# Shaping an antibody against a HotDog domain

Let us begin with a phenylalanine. It sits on a strand of the target, the only aromatic residue in a site that also takes in one face of a helix, a glycine-rich loop and the end of the chain. The target is an acyl-CoA thioesterase-like N-terminal HotDog domain-containing protein from Pseudorhodoferax sp. Leaf274, possibly just one domain of it.

Here is the target: MVAGFAESAATLHLIEAIGGAKFPKCIDFSIDYLRSGRPEDTYASCEIVRLGARVALVQVRCWQGKGPDQPITVARGNFLLTEANP

And here is our starting antibody Fv: VH: QVQLVQSGAEVRKPGASVKVSCKASGDGFRYSSISWVRQAPGQGLEWMGSIVVIYDKPAYAQKFQGRVTITADESTSTAYMELSSLRSEDTAIYYCARGWAPLYQLFSWGKGTLVTVSS VL: DIQMTQSPSTLSASIGDRVTITCRASEGIGKDLAWYQQKPGKAPKLLIYKASNLASGAPSRFSGSGSGTDFTLTISSLQPDDFATYYCQQTLKPPYTFGGGTKLEIK

The predicted pose of the binder on its target:
């Protein structure tokens, strides 16, 4: 559940950053579970670590009520930047 | 190449409902926004509403609030638009169109579905 | 709701002409504006996104400019394939309204 949320957040963040010219497809995605999540809202903070012509690297911190500096999950993923159809 | 395939033309009487389907090809349906835009004969384009698939959250133009329902089914990569309480002025071509959430430029359009409302 | 006003509503021009179509938003939309081309009996086709980026497959004679409230679509040298109706759309916030269209006709 949190893994899918983190990947989706990264994908959406990349789409916004590249402006729709390319579509990011996840190549790989690594997740570290730092603590158990509670049954409450979960948020994501994304950072584009590298944005190349063909590949991007994104880090994600998933957090709950204690803010992004105290994440429950950290993740990173590489994305292939493919051509968006016109 | 991303394509949107719409269901066929419909004829309805006033007061009825119509449901139009829009099947997307290609990757990334989950990250799409699917918009519904209609065009009455000889008229311009009118945005009716949209759904951001991953959030399953539709938004509607005020004019259609209460009469339109937009849904999406990720398992079939298909979006739907249902318009109820039809009137003759609802006669139009109904297009589905696709953007990438969180962006809303519509890079792919279906061919349109003619809905004719006549007594 | 953000109103989009296009002008002119109809434009007659000759092959080779430089053509300019304008679109005005009722409030600031930054660069969140798209342009579409529609030929009779066909679905619209994206030409320009984010005010000035040429869509994949769109001819290079098309260009867009503007920000805020005033936007322009320019065709540098009109070709026979360019006779169509053109629509702008604001893409900032719902409802994502279209302009009324500009029909470009042969003079």
């Amino acid at each position: 559940m949190v893994a899918g949320f983190a990947e989706s957040a990264a994908t959406l963040h990349l789409i916004e950053a590249i402006g729709g010219a390319k579509f990011p497809k996840c190549i790989d995605f690594s997740i570290d579970y730092l603590r158990s999540g509670r049954p409450e809202d979960t948020y994501a903070s994304c950072e584009i670590v590298r944005l190349g012509a063909r590949v991007a690297l994104v880090q994600v911190r998933c957090w709950q009520g204690k803010g992004p500096d105290q994440p429950i999950t950290v993740a990173r993923g590489n994305f292939l930047l493919t051509e968006a159809n016109p | 190449q991303v394509q949107l395939v719409q269901s066929g033309a419909e004829v309805r009487k006033p007061g009825a409902s119509v449901k139009v389907s829009c099947k997307a090809s290609g990757d990334g349906f989950r990250y799409s926004s699917i918009s519904w835009v209609r065009q009455a004969p000889g008229q311009g384009l009118e945005w009716m509403g949209s759904i951001v698939v991953i959030y399953d959250k539709p938004a509607y133009a005020q004019k259609f609030q209460g009469r339109v329902t937009i849904t999406a089914d990720e398992s079939t990569s298909t979006a739907y638009m249902e318009l109820s309480s039809l009137r003759s002025e609802d006669t139009a071509i109904y297009y589905c169109a696709r953007g990438w959430a969180p962006l809303y430029q519509l890079f792919s359009w279906g061919k349109g579905t003619l809905v004719t409302v006549s007594s | 709701d953000i109103q989009m006003t296009q002008s002119p509503s109809t434009l007659s021009a000759s092959i080779g002409d430089r053509v300019t179509i304008t679109c005005r938003a009722s409030e600031g939309i930054g660069k969140d504006l798209a342009w579409y081309q529609q030929k009779p009996g066909k679905a619209p086709k994206l030409l320009i996104y984010k005010a000035s980026n040429l869509a994949s497959g769109a001819p290079s004679r098309f260009s867009g400019s503007g920000s805020g409230t005033d936007f322009t679509l320019t065709i540098s040298s009109l070709q026979p394939d360019d006779f169509a109706t053109y629509y702008c759309q604001q893409t900032l916030k719902p409802p994502y309204t279209f302009g009324g269209g500009t029909k470009l006709e042969i003079k």

Numbering runs sequentially along each chain, without a standard antibody scheme. Every structure and binding effect we discuss is predicted, and none is measured. We compare each mutant with the template, meaning the best design so far.

## 1. VH L103Q

We first exchange a CDR-H3 leucine for glutamine, and computed binding stays about level. VH Leu103 rests against target Ile15 and Gly19, whereas glutamine hydrogen-bonds to the backbone of Ile15 and Glu16. VH Val2, Asp27 and Tyr31 also pick up packing against target Ala84, Phe23 and Ile15, respectively. The gains seem only to balance the loss, so we keep leucine.

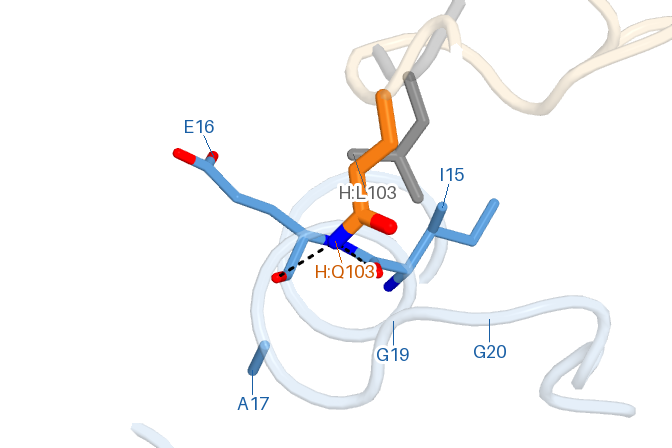
VH L103Q is shown near target Ile15, Glu16 and Gly19, with the old side chain gray, the new one orange and the target's residues blue. Dashes in these pictures mark polar contacts in a single prediction; the description keeps to bonds found in a majority of the models.

## 2. VH P102K

Next door, lysine in place of proline is predicted to stabilize the complex. VH Pro102 lies against target Ile15 and Glu16, yet the lysine finds no steady partner, while VH Tyr31 gains contact with target Ile15. Removing proline may let the loop settle differently, and a positive charge may suit the nearby Glu16, though both are inferences. This mutant becomes the template.

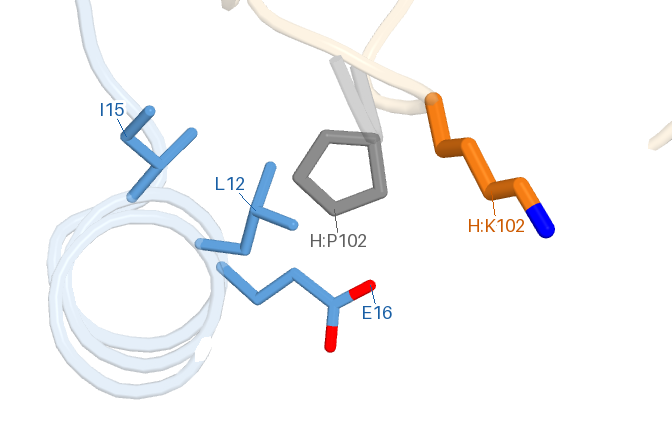
VH P102K appears beside target Leu12, Ile15 and Glu16.

## 3. VH W100I, VH A101M and VL K50L

Now we combine W100I and A101M in CDR-H3 with K50L in CDR-L2, and computed binding goes down sharply. In the template, VH Trp100 spans target Ile15, Gly20, Phe23 and Ala84. VH Ala101 only brushes target Leu12 and Ile15, as VL Lys50 does Gly19. The mutant cannot be placed reliably on the target. Losing the broad indole ring is a plausible cause, but we cannot separate the replacements, and none is kept.

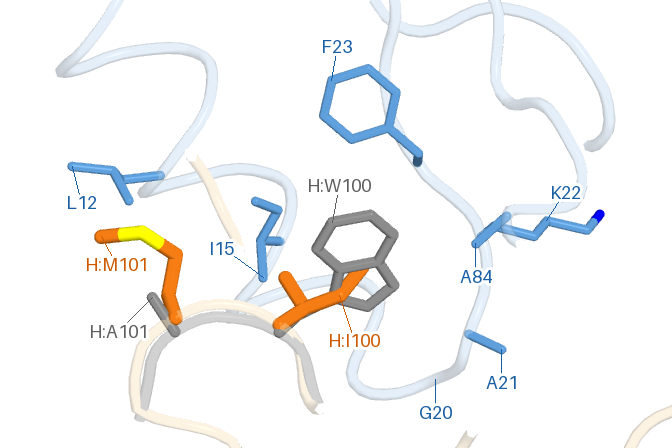
VH W100I and A101M are overlaid on the template's pose, near target Leu12, Ile15, Gly20, Phe23 and Ala84.

## 4. VH P58I

Isoleucine for proline in CDR-H2 leaves computed binding essentially unchanged. Neither residue has a lasting contact with the target. Farther away, VH Trp100 gains a hydrogen bond to the backbone of target Gly20, and VH Phe107 loses touch with target Asn85. Those shifts may cancel, and the template stays as it is.

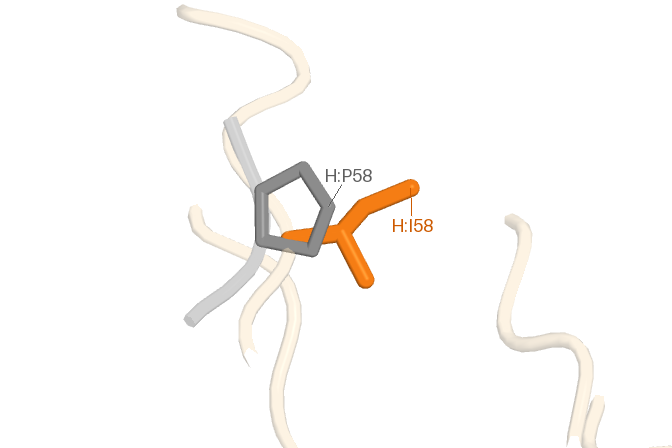
VH P58I is shown with no target residue close enough to draw.

## 5. VH Y55F

When we turn this CDR-H2 tyrosine into phenylalanine, computed binding holds steady. Either ring merely grazes target Leu12, which suggests that the hydroxyl has little to do here. Tyrosine remains.

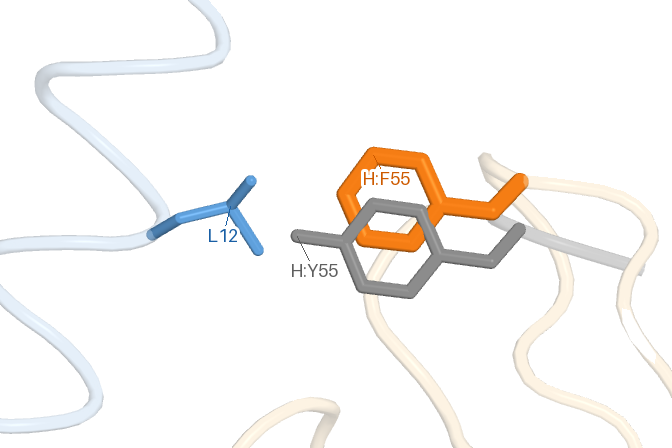
VH Y55F is drawn next to target Leu12.

## 6. VL Y49K

Replacing a VL framework tyrosine with lysine is predicted to destabilize the complex. The tyrosine just reaches target Gly19, and lysine skims Gly19, Gly20 and Ala21. Those loop residues offer no negative charge, so we may be giving up a ring for a charge with no partner. We leave this replacement behind.

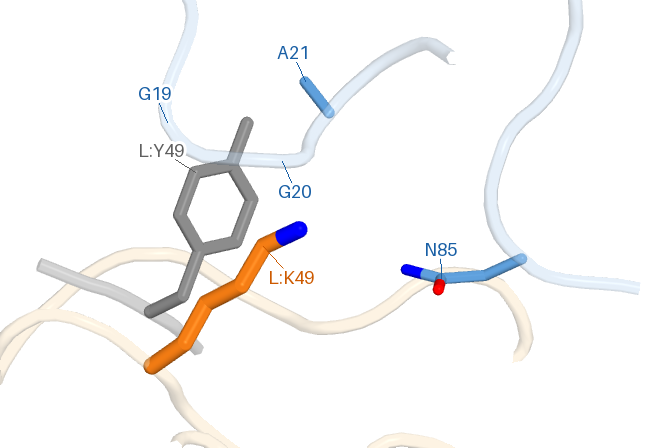
VL Y49K is shown with target Gly19, Gly20, Ala21 and Asn85.

## 7. VH R98P

With proline replacing arginine at the base of CDR-H3, computed binding goes down. Contacts do not explain this, since neither residue steadily engages the target. Proline restricts the backbone and lacks an amide hydrogen, so it may disturb the support for the loop. The template keeps arginine.

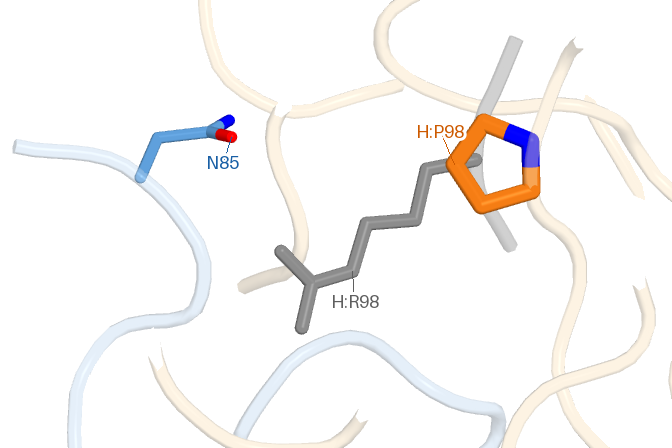
VH R98P appears with target Asn85.

## 8. VH G28P, Y31L and W100Y

Here G28P and Y31L in CDR-H1 join W100Y in CDR-H3, a combination predicted to destabilize the complex severely. In the template, VH Gly28 hardly meets target Phe23, but VH Tyr31 hydrogen-bonds to target Ser8 and nestles against Ser8, Thr11, Leu12, Ile15 and Phe23. VH Trp100 covers the adjoining surface.

No trustworthy bound arrangement emerges for the mutant. Changing both aromatics may dismantle the core of the interface, although the proline could contribute too. We discard the set.

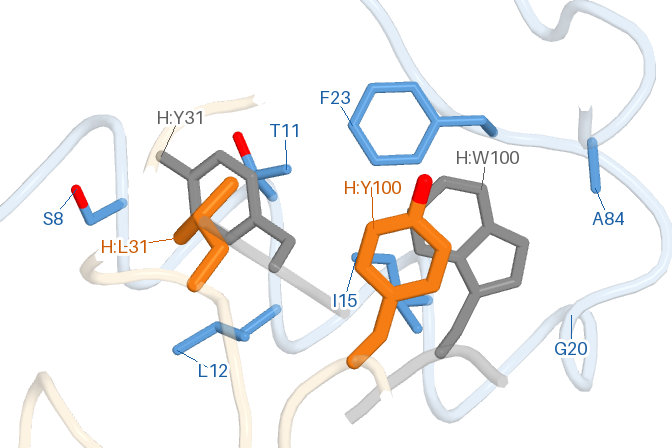
VH Y31L and W100Y are shown among target Ser8, Thr11, Leu12, Ile15, Gly20, Phe23 and Ala84.

## 9. VH P58I, VH Q105M and VL Y49H

VH P58I returns, together with Q105M in CDR-H3 and Y49H in the VL framework, and computed binding goes up. In the template, VH Gln105 hydrogen-bonds to the backbone of target Gly19. Now VL His49 takes over that role, while VH Met105 lies against target Gly20. As with P58I alone, VH Trp100 gains a hydrogen bond to the target's Gly20 backbone and VH Phe107 leaves target Asn85.

Glycines leave their backbone accessible, which may suit this pairing of hydrogen bonding and close packing. Because P58I alone is neutral, we might suspect the other replacements, but neither is tested separately. All three enter the template.

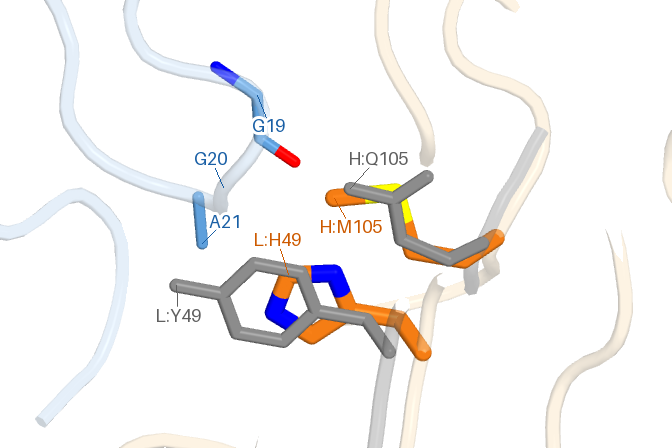
VH Q105M and VL Y49H are drawn beside target Gly19, Gly20 and Ala21.

## 10. VL L92Q

In CDR-L3, glutamine for leucine makes no appreciable difference to computed binding. Neither side chain holds a contact with the target, so polarity here probably matters little to the interface. We stay with leucine.

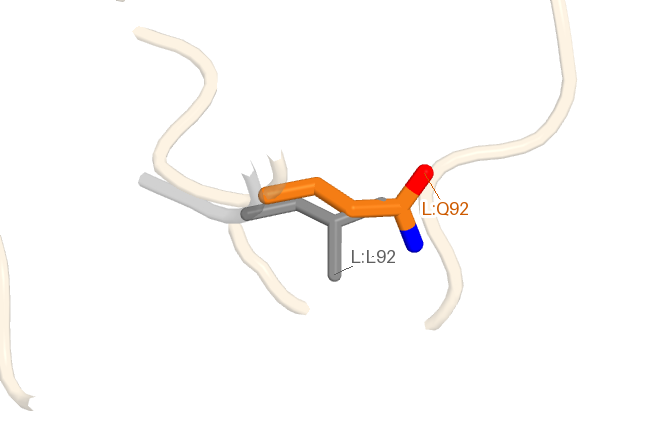
VL L92Q is shown without target residues, as none is near enough.

## 11. VH S33Y

Enlarging a CDR-H1 serine to tyrosine is predicted to stabilize the complex. The contacts offer no explanation: neither residue touches the target consistently, and VH Trp100 even loses its hydrogen bond to the backbone of target Gly20. Perhaps the ring braces the antibody's own loops. We carry S33Y forward.

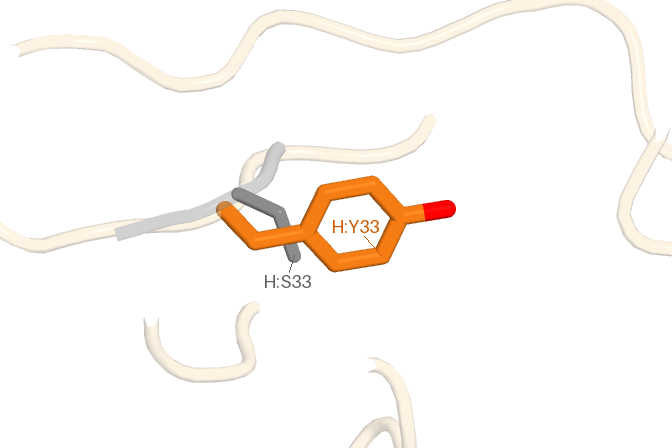
VH S33Y appears with no target residue in drawing range.

## 12. VH Y31H

Computed binding goes down steeply when histidine replaces this CDR-H1 tyrosine. Histidine still meets target Thr11, Leu12, Ile15 and Phe23, but it loses both the packing and the hydrogen bond with Ser8. This single replacement suggests that an aromatic ring alone is insufficient, and that tyrosine's length and hydroxyl matter for reaching along the helix. Tyrosine stays.

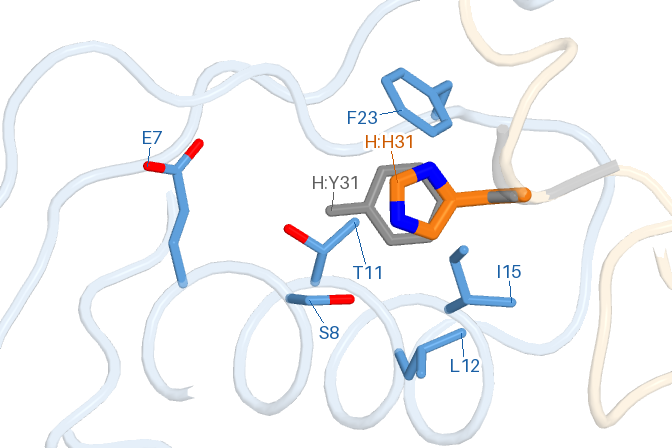
VH Y31H is shown with target Glu7, Ser8, Thr11, Leu12, Ile15 and Phe23.

## 13. VH Y31P

Proline at the same position is predicted to destabilize the complex greatly. Where tyrosine links the target's helix to Phe23, we now have no dependable model of the interface. Proline supplies neither the aromatic face nor the hydroxyl, and it may also bend CDR-H1. Again we retain tyrosine.

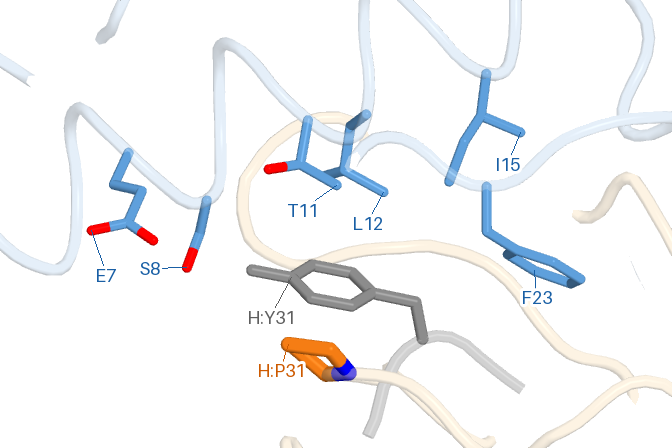
VH Y31P is drawn near target Ser8, Thr11, Leu12, Ile15 and Phe23.

## 14. VH S108P

We put proline in place of serine at the end of CDR-H3, and computed binding goes down by a wide margin. VH Ser108 hydrogen-bonds to target Asn85, while proline makes no steady contact. The effects spread: VH Trp100 shifts its packing and backbone hydrogen bond from target Ala21 to Gly20, and VH Met105 loses contact with that glycine. Both the missing serine bond and a distorted loop may contribute. Serine is kept.

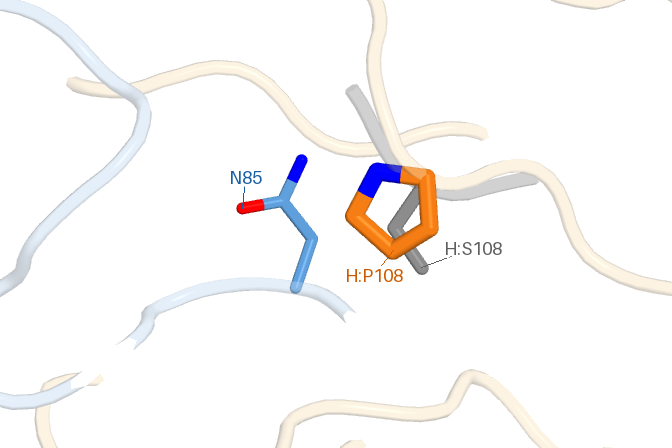
VH S108P appears beside target Asn85.

## 15. VH G28R, Y31K and S108G

Combining G28R and Y31K in CDR-H1 with S108G in CDR-H3 is predicted to destabilize the complex heavily. In the template, VH Gly28 brushes target Phe23, VH Tyr31 lies along the helix and bonds to target Ser8, and VH Ser108 bonds to target Asn85. The mutant's placement is too uncertain to assign new contacts. Losing the tyrosine could be enough, given the single mutants there, but we cannot apportion blame. The template stands.

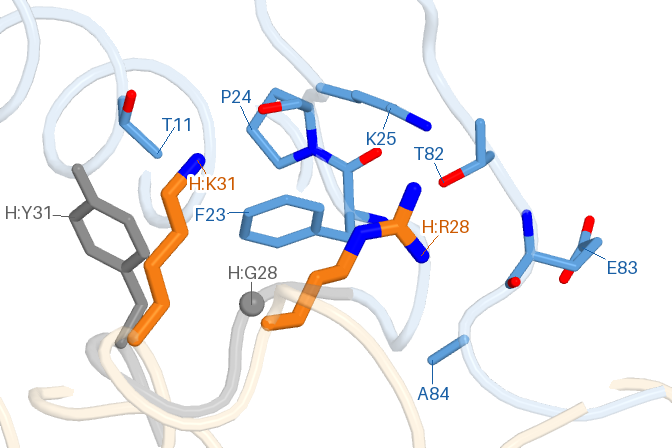
VH Y31K and G28R are overlaid on the template's pose, near target Thr11, Phe23, Lys25 and Ala84.

## The design and its target

The best design overall carries VH S33Y, P58I, P102K and Q105M, plus VL Y49H. Its computed binding is far above that of the starting antibody, and its interface is predicted with moderate confidence.

Here is its sequence: VH: QVQLVQSGAEVRKPGASVKVSCKASGDGFRYSYISWVRQAPGQGLEWMGSIVVIYDKIAYAQKFQGRVTITADESTSTAYMELSSLRSEDTAIYYCARGWAKLYMLFSWGKGTLVTVSS VL: DIQMTQSPSTLSASIGDRVTITCRASEGIGKDLAWYQQKPGKAPKLLIHKASNLASGAPSRFSGSGSGTDFTLTISSLQPDDFATYYCQQTLKPPYTFGGGTKLEIK

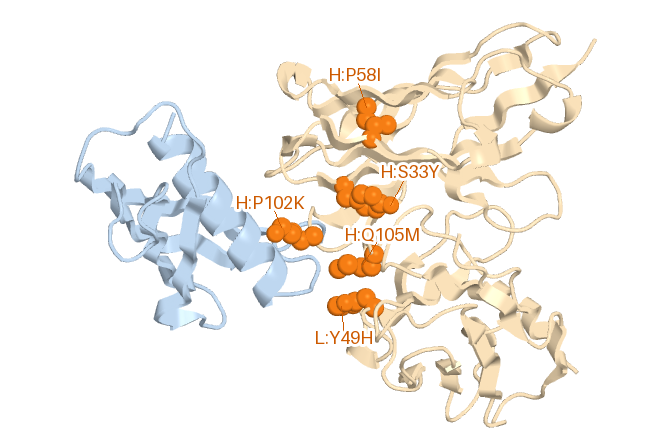
The whole final complex is shown with the target pale blue, the binder pale orange and the side chains that differ from the start as orange spheres.

So what does this target want? The predictions favor large aromatics around its Ile15 and Phe23. The clearest case is tyrosine at VH 31, which covers that patch and hydrogen-bonds to target Ser8. Tryptophan at VH 100 extends the cover to target Ala21 and Ala84, although it is only ever replaced alongside other residues.

Along the target's glycine-rich loop, the favored design offers nonpolar packing from VH Leu103, Met105 and Phe107, with VL His49 bonding to the backbone. Glutamine does about as well at VH 103. Polar partners line the edges: VH Asp27 forms a salt bridge with target Lys25, VH Arg30 and Ser108 hydrogen-bond to target Ser8 and Asn85, respectively, and VH Lys102 now rests against target Glu16. Tyrosine is also favored at VH 33, despite having no steady contact.

The predictions argue against lysine at VL 49 and against proline at VH 98 or 108, the two ends of CDR-H3. Above all, they favor leaving VH Tyr31 in place.